Editing a minibinder against a methyl-accepting transducer domain

The target, a methyl-accepting transducer domain-containing protein from Burkholderiales (possibly one domain of it): MHEVVRTFERWEQEMHHLLAHNREMHSRNEEFASIVEQVVIVALNASIEAARAGEHGRGFGVVAAEIRNLAGRAERLSKEYRANLYKNDMITTATFQDLQAGSKMITSAISGLDLMSNRARDSVGALES

The starting design, a 63-residue minibinder: MSIIDRLIKKLEKAGEYNPIFSLAAELVKKLKDLDEDAAEELIEEFAEENDDDDLDDFFDFLD

Modelled complex:
């Protein structure tokens, strides 16, 4: 009985750690997404500036366009990472809820068996009287 | 020094000439903090698509 309860307590603690880790990763990804948005805007402006600079702006314009392209890929990666973190949150939460429900079902079943054992013992005692 | 760390240093130096490069360096740093393996893959793809020596020449010119 107490070994089952200790096992569930350990699993619950592990699930809490996973949820906390996922929240931290969400926060880091949101900071990343914010920088991506800034880069996209500034890279567009830099491409315009490079076009105005003539021949000296040609190399700068190439680099600015490639930075904008990099930011676009980073944006797609951030959206994919957010989706994965959301999926992990859903799986972890569902697992935690199933674990809690399973613990309650096992505890109730054991209590029911204990009640049945007491009734059987009392019935034997009455026959012996 | 890793390829991604070298890129960060080049972008930070180029940032002295235009702030877009400083922002790009922050982008790469944040990506590295988030997932270093994904950061390296993205930078390798970036380098492959920029098979043009103009990018390297531009950063070398700024030196």
């Amino acid at each position: 009985m107490h070994e089952v309860v200790r096992t569930f307590e350990r699993w619950e603690q592990e699930m809490h750690h996973l949820l906390a880790h996922n929240r931290e990763m969400h926060s880091r990804n949101e900071e990343f997404a914010s920088i991506v948005e800034q880069v996209v805007i500034v890279a567009l402006n830099a491409s315009i500036e490079a076009a105005r600079a003539g021949e000296h702006g040609r190399g700068f314009g190439v680099v600015a366009a490639e930075i904008r392209n990099l930011a676009g890929r980073a944006e797609r990666l951030s959206k994919e990472y957010r989706a994965n973190l959301y999926k992990n949150d859903m799986i972890t939460t569902a697992t935690f809820q199933d674990l809690q429900a399973g613990s309650k079902m096992i505890t109730s079943a054991i209590s029911g068996l204990d009640l049945m054992s007491n009734r059987a013992r009392d019935s034997v005692g009455a026959l012996e009287s | 020094m890793s390829i991604i760390d070298r890129l960060i240093k080049k972008l930070e130096k180029a940032g002295e000439y235009n702030p877009i490069f400083s922002l790009a360096a922050e982008l790469v740093k944040k990506l590295k903090d988030l997932d270093e393996d994904a950061a390296e893959e993205l930078i390798e793809e970036f380098a492959e698509e920029n098979d043009d020596d103009d990018l390297d020449d531009f950063f070398d010119f700024l030196d």

The site was a helical surface of the target between Met25 and Tyr81. It included aliphatic residues such as Val39, Val63 and Ile67, the aromatics Phe32, Phe60 and Tyr81, and charged residues such as Glu66 and Arg73. All structures and reported effects came from computation, and none was measured. The starting design, which the prediction could not place reliably on the target, served as the first lead.

Leu27→Ile, in the binder's second helix, was predicted to impair binding. Isoleucine kept the size of leucine but branched closer to the backbone. Neither version settled on the target, so there were no dependable contacts to explain the drop.

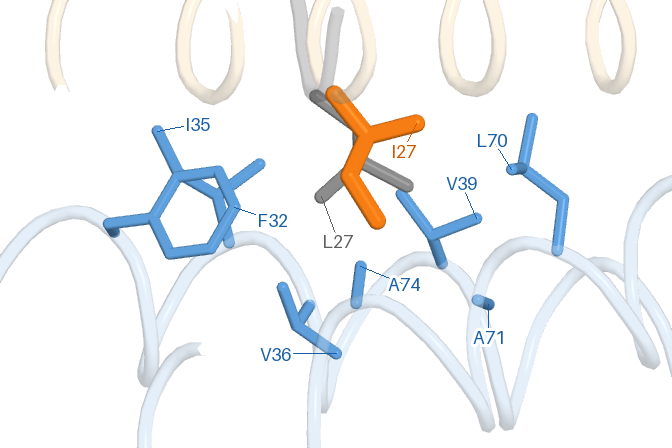
Leu27→Ile near target Phe32, Ile35, Val36 and Val39, with the old side chain gray, the new one orange and target residues blue. In every panel, a dashed line is a polar contact in that particular model; some don't hold up in repeat predictions, and the text doesn't count them.

The Phe58→Val variant was expected to show weaker binding than the current lead. It replaced an aromatic ring in the binder's fourth helix with a small branched group. Its placement remained uncertain, leaving the cause open.

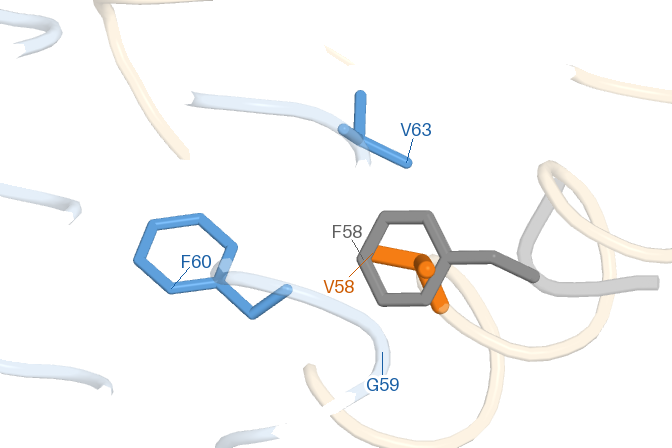
Phe58→Val with target Gly59, Phe60 and Val63.

Relative to the current lead, Leu23→Val weakened the modelled association. The edit shortened a hydrophobic side chain in the binder's second helix. No trustworthy complex emerged before or after, so no particular contact could be blamed.

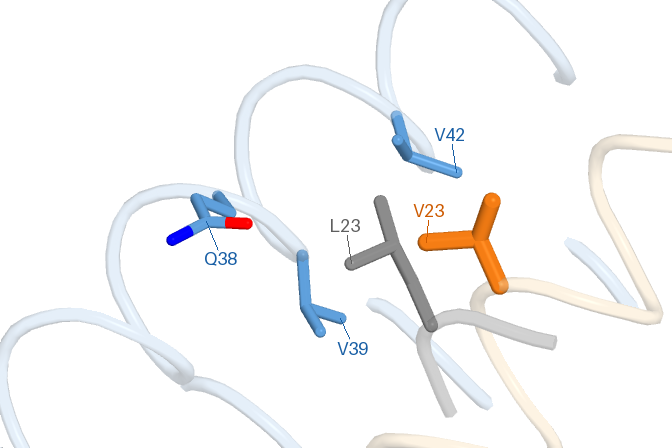
Leu23→Val with target Gln38, Val39 and Val42.

The Leu23→Ile variant was predicted to bind less avidly than the current lead, and it too lacked a defined position. Since isoleucine matched leucine in size, lost bulk could not explain both results here. Valine and isoleucine both branch at the beta carbon, which may have suited this helix less well.

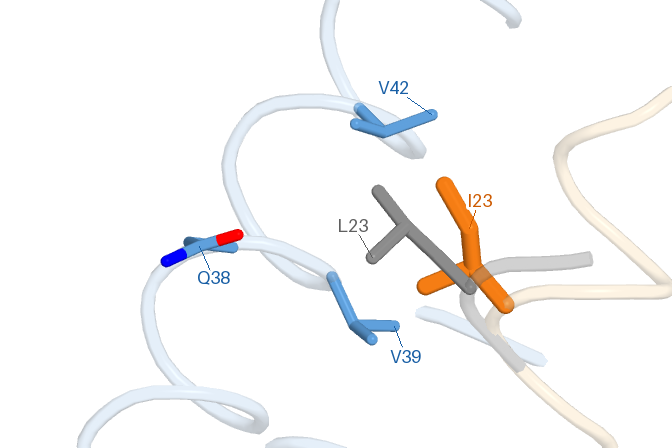
Leu23→Ile with target Gln38, Val39 and Val42.

Ile20→Phe, in the binder's second helix, strongly favored binding in the prediction. The previously unplaced binder now took up a clear position, with Phe20 against target Val42, Ala43, Ala64 and Ile67. The small alanines plausibly left a hollow that a broad, flat ring could fill better than isoleucine. The edit was kept, and this design became the current lead.

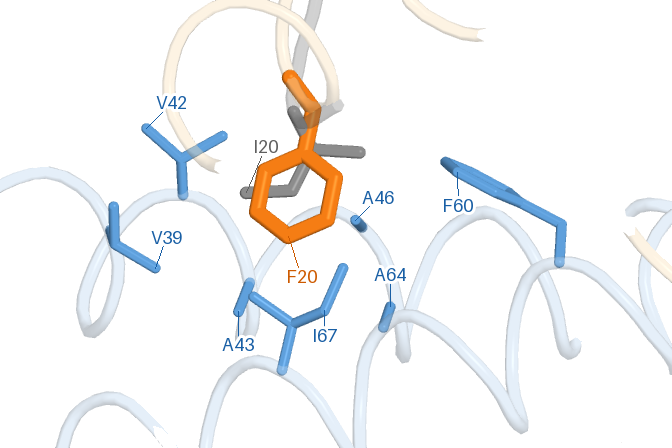
Ile20→Phe with target Val39, Val42, Ala43, Ala46, Phe60, Ala64 and Ile67.

With Phe46→Glu, binding was expected to fall far below that of the current lead. Phe46, in the binder's third helix, had rested on target Glu66 and Leu70, whereas the variant could no longer be placed reliably. Glutamate probably gave up nonpolar cover of Leu70 while bringing a negative charge toward Glu66.

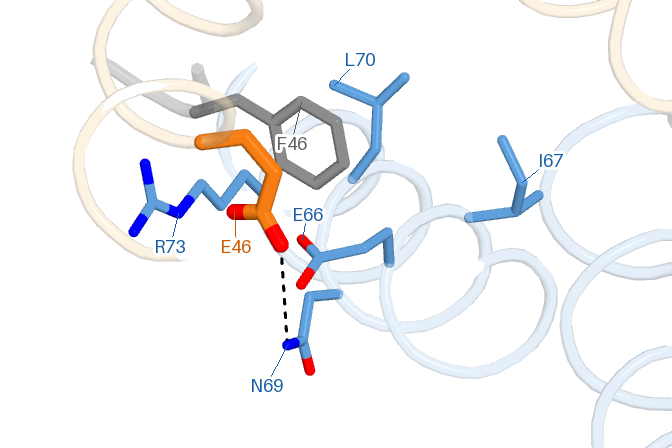
Phe46→Glu with target Glu66, Ile67, Asn69, Leu70 and Arg73.

Asp51→Tyr was predicted to impair binding severely. Asp51, in a binder loop, had only grazed target Glu66, yet with tyrosine the complex lost its definition. That faint contact did not explain so large an effect. The aspartate may have mattered to the shape of the loop itself.

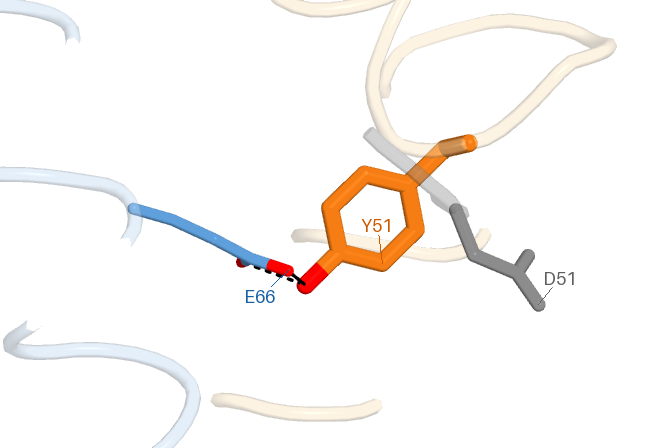
Asp51→Tyr with target Glu66.

The Leu55→Asp variant was expected to show weaker binding than the current lead. Leu55, in the binder's fourth helix, had lain against target Val63 and Glu66, but aspartate made no lasting contact. Binder Phe58 also came away from target Gly59 and Phe60. Binder Phe61 reached target Phe60, and binder Asp54 no longer sat near the like charge of Glu66, but these changes apparently could not offset the lost hydrophobic packing.

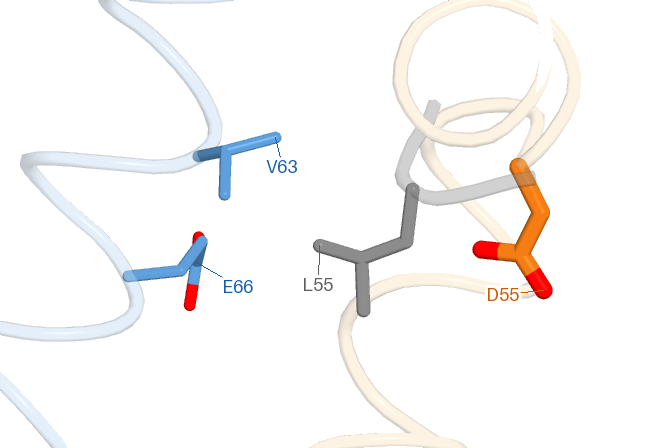
Leu55→Asp with target Val63 and Glu66.

Relative to the current lead, Phe21→Pro greatly weakened the modelled association. Phe21, in the binder's second helix, had packed against target Phe60 and Val63, and the proline variant found no convincing placement. Loss of the ring was a likely cause, perhaps compounded by proline's constraint on the backbone.

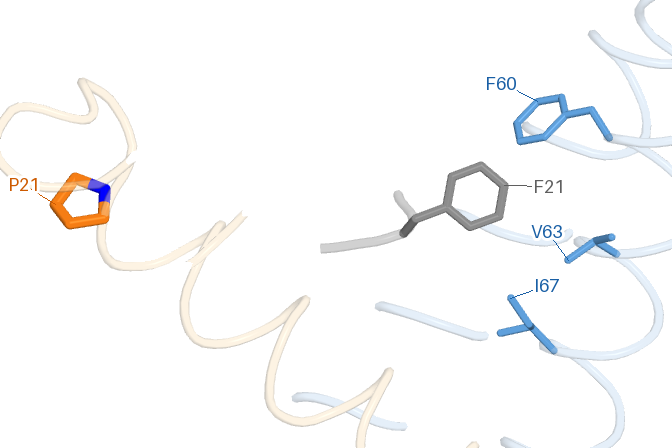
Phe21→Pro, laid onto the earlier design's pose, with target Phe60, Val63 and Ile67.

The Phe21→Met variant was predicted to bind far less avidly than the current lead. Methionine is hydrophobic and comfortable in helices, yet the binder again lost its defined position. Together with the proline result, this suggested that target Phe60 and Val63 needed the rigid aromatic face of binder Phe21.

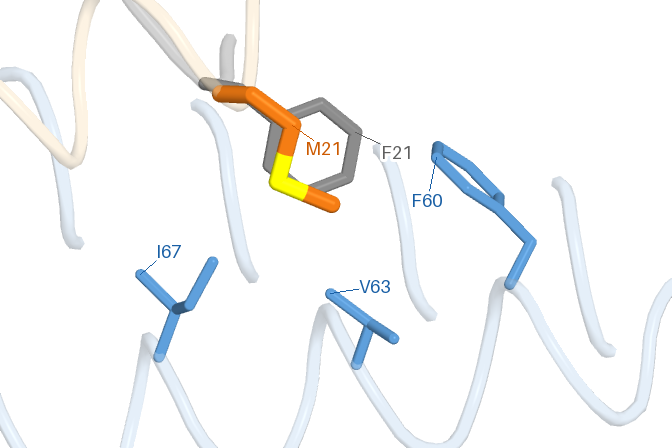
Phe21→Met with target Phe60, Val63 and Ile67.

Asn18→Met, in the loop before the binder's second helix, favored binding in the prediction. Asparagine had touched only target Phe60, while methionine kept that contact and extended to target Ala46 and Ala50. A longer, flexible, nonpolar chain seemed a better match for this hydrophobic patch. Binder Tyr17 also met target Phe60, binder Phe21 reached target Ala64, and binder Glu45 formed a salt bridge with target Arg73. Binder Asp54 was no longer close to target Glu66. The edit joined Phe20 in the current lead.

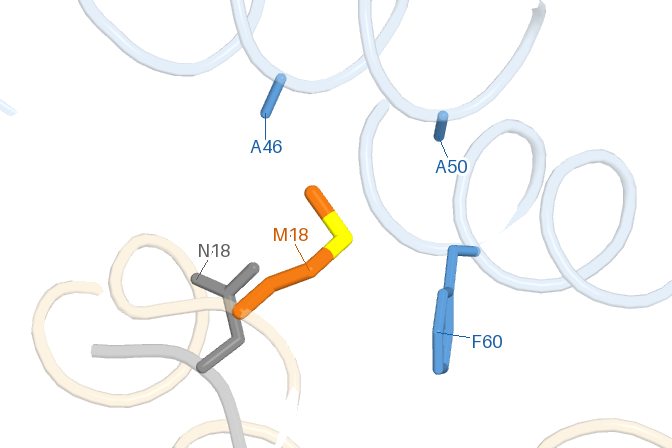
Asn18→Met with target Ala46, Ala50 and Phe60.

With Leu34→Val, binding was expected to decrease sharply relative to the current lead. Leu34, at the end of the binder's second helix, had contacted target Arg28, Asn29, Phe32 and Tyr81. The valine variant had no reliable placement. Shorter reach may have loosened this end of the interface, though the contacts did not show why the whole complex became uncertain.

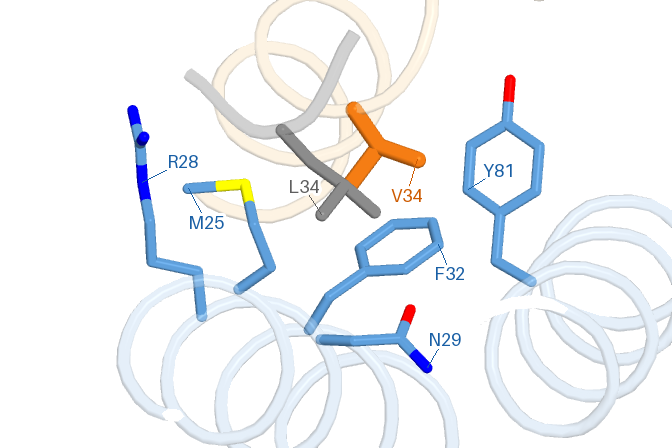
Leu34→Val with target Met25, Arg28, Asn29, Phe32 and Tyr81.

Phe46→Trp was predicted to improve binding. Tryptophan kept the contacts with target Glu66 and Leu70, spread onto Ile67, Asn69 and Arg73, and hydrogen-bonded to the backbone of Glu66. Its larger ring and NH donor probably suited this partly polar surface, offering what phenylalanine and glutamate could not. Binder Leu42 gained target Leu77, while binder Ile43 left target Leu70 and the salt bridge from binder Glu45 to target Arg73 disappeared. Trp46 was carried into the current lead alongside Met18 and Phe20.

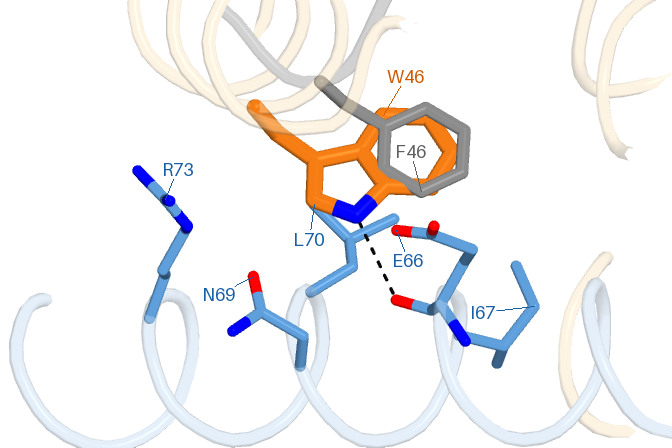
Phe46→Trp with target Glu66, Ile67, Asn69, Leu70 and Arg73.

The Ala24→Leu variant was expected to show much weaker binding than the current lead. Ala24, in the binder's second helix, had sat against target Ile67, and with leucine no stable placement was found. There was probably little room beyond a methyl group, so extra hydrophobic bulk may have pushed the helices apart.

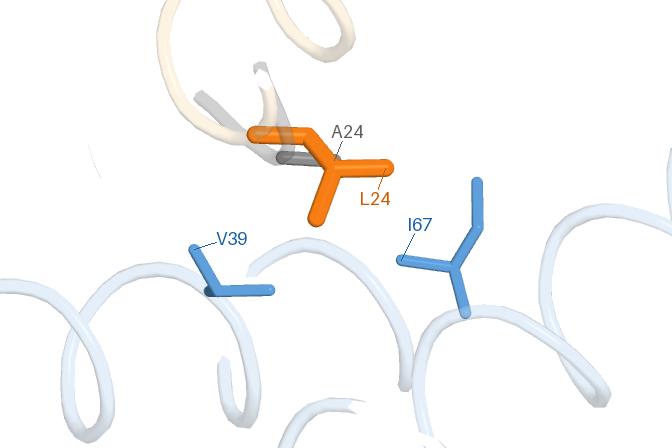
Ala24→Leu with target Val39 and Ile67.

Relative to the current lead, Leu23→Lys markedly weakened the modelled association. Binder Leu23 had packed against target Gln38 and Val39, and the lysine variant could not be positioned with confidence. A charge beside Val39 was probably costly. As valine and isoleucine had also fared worse in the starting design, the position seemed to prefer both the shape and the nonpolar character of leucine.

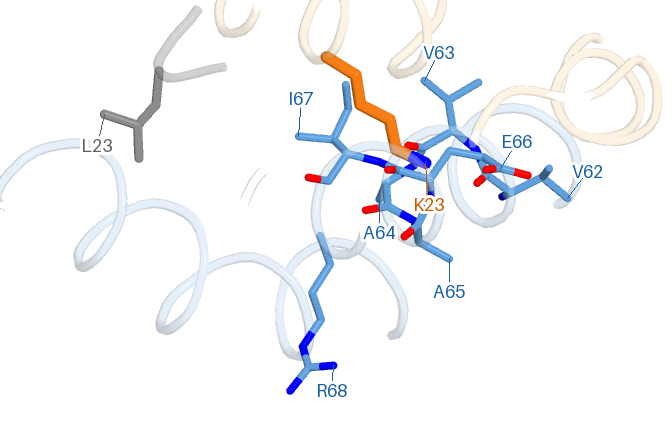
Leu23→Lys, laid onto the earlier design's pose, with target Val62, Val63, Ala64, Glu66 and Ile67.

The Phe20→Ser variant was predicted to bind far less avidly than the current lead. By now binder Phe20 contacted target Val39, Val42, Ala43, Ala46, Ala64 and Ile67. Serine retained only Ala46 and made a hydrogen bond to target Glu49, and the binder shifted. Its Leu23 left target Gln38 and Val39, and its Met18 moved from target Ala46 to Glu49. New contacts from binder Ala14 to target Phe60 and from binder Phe21 to target Ala46 did not compensate. The ring at position 20 appeared to hold its neighbors in register.

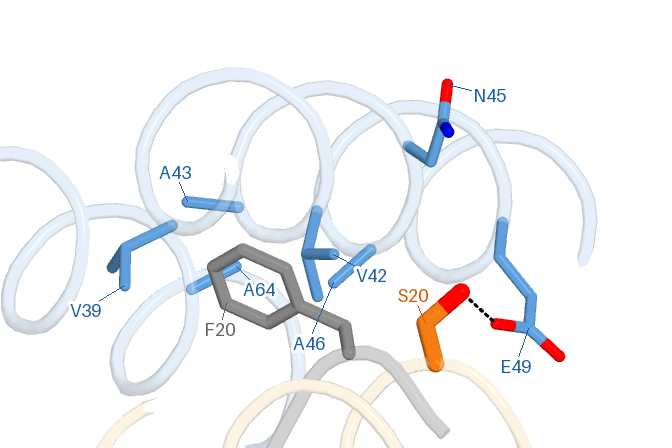
Phe20→Ser with target Val39, Val42, Ala43, Ala46, Glu49 and Ala64.

Leu34→Val, now made on the lead carrying Trp46, had a roughly neutral influence on predicted binding. Valine still touched target Arg28, Phe32 and Tyr81 but lost Asn29, and binder Asp35 lost its packing and hydrogen bond with target Tyr81. The same edit had been very damaging before Trp46, so the added grip from tryptophan may have made this end of the interface less critical. The current lead kept Leu34.

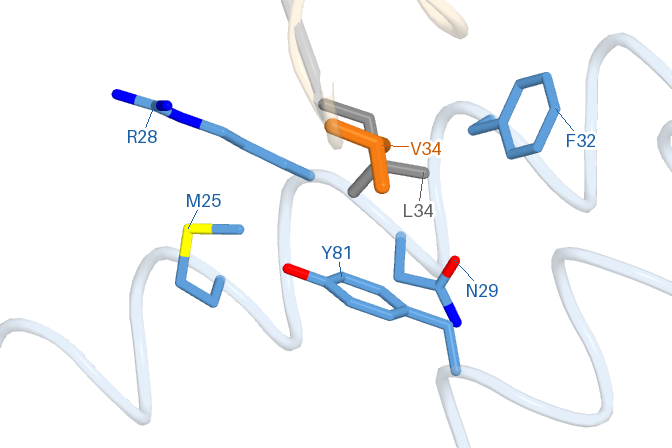
Leu34→Val with target Met25, Arg28, Asn29, Phe32 and Tyr81.

The best design overall carried Ile20→Phe, Asn18→Met and Phe46→Trp. It had a confidently modelled interface and was predicted to bind far better than the start.

Its sequence: MSIIDRLIKKLEKAGEYMPFFSLAAELVKKLKDLDEDAAEELIEEWAEENDDDDLDDFFDFLD

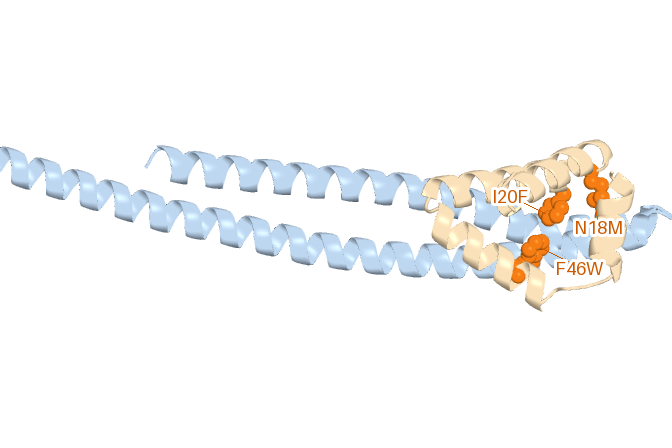
The final complex, with the target pale blue, the binder pale orange and side chains that differ from the start as orange spheres.

Taken together, the predictions favored a closely fitted hydrophobic interface built around the binder's second helix. They called for an aromatic ring at binder position 20, among target Val39, Val42, Ala43, Ala64 and Ile67, and another at 21, against target Phe60 and Val63. Beside these, they preferred methionine at 18, reaching target Ala46 and Ala50, a small alanine at 24, facing target Ile67, and leucine at 23 and 27. In the final model, binder Leu27 lay among target Phe32, Ile35, Val36, Val39 and Ala71.

Along the target's Val63 to Arg73 stretch, the predictions favored tryptophan at binder position 46, for its broad packing and backbone hydrogen bond, and leucine at 55. Phenylalanine at 58 and aspartate at 51 were worth keeping, although the reasons were less clear. Leucine at 34 was the safer choice, since valine was tolerated only once Trp46 was present. The changes to avoid were charges at binder positions 23, 46 and 55, beta-branched replacements at 23 and 27, added bulk at 24, and loss of the rings at 20 and 21.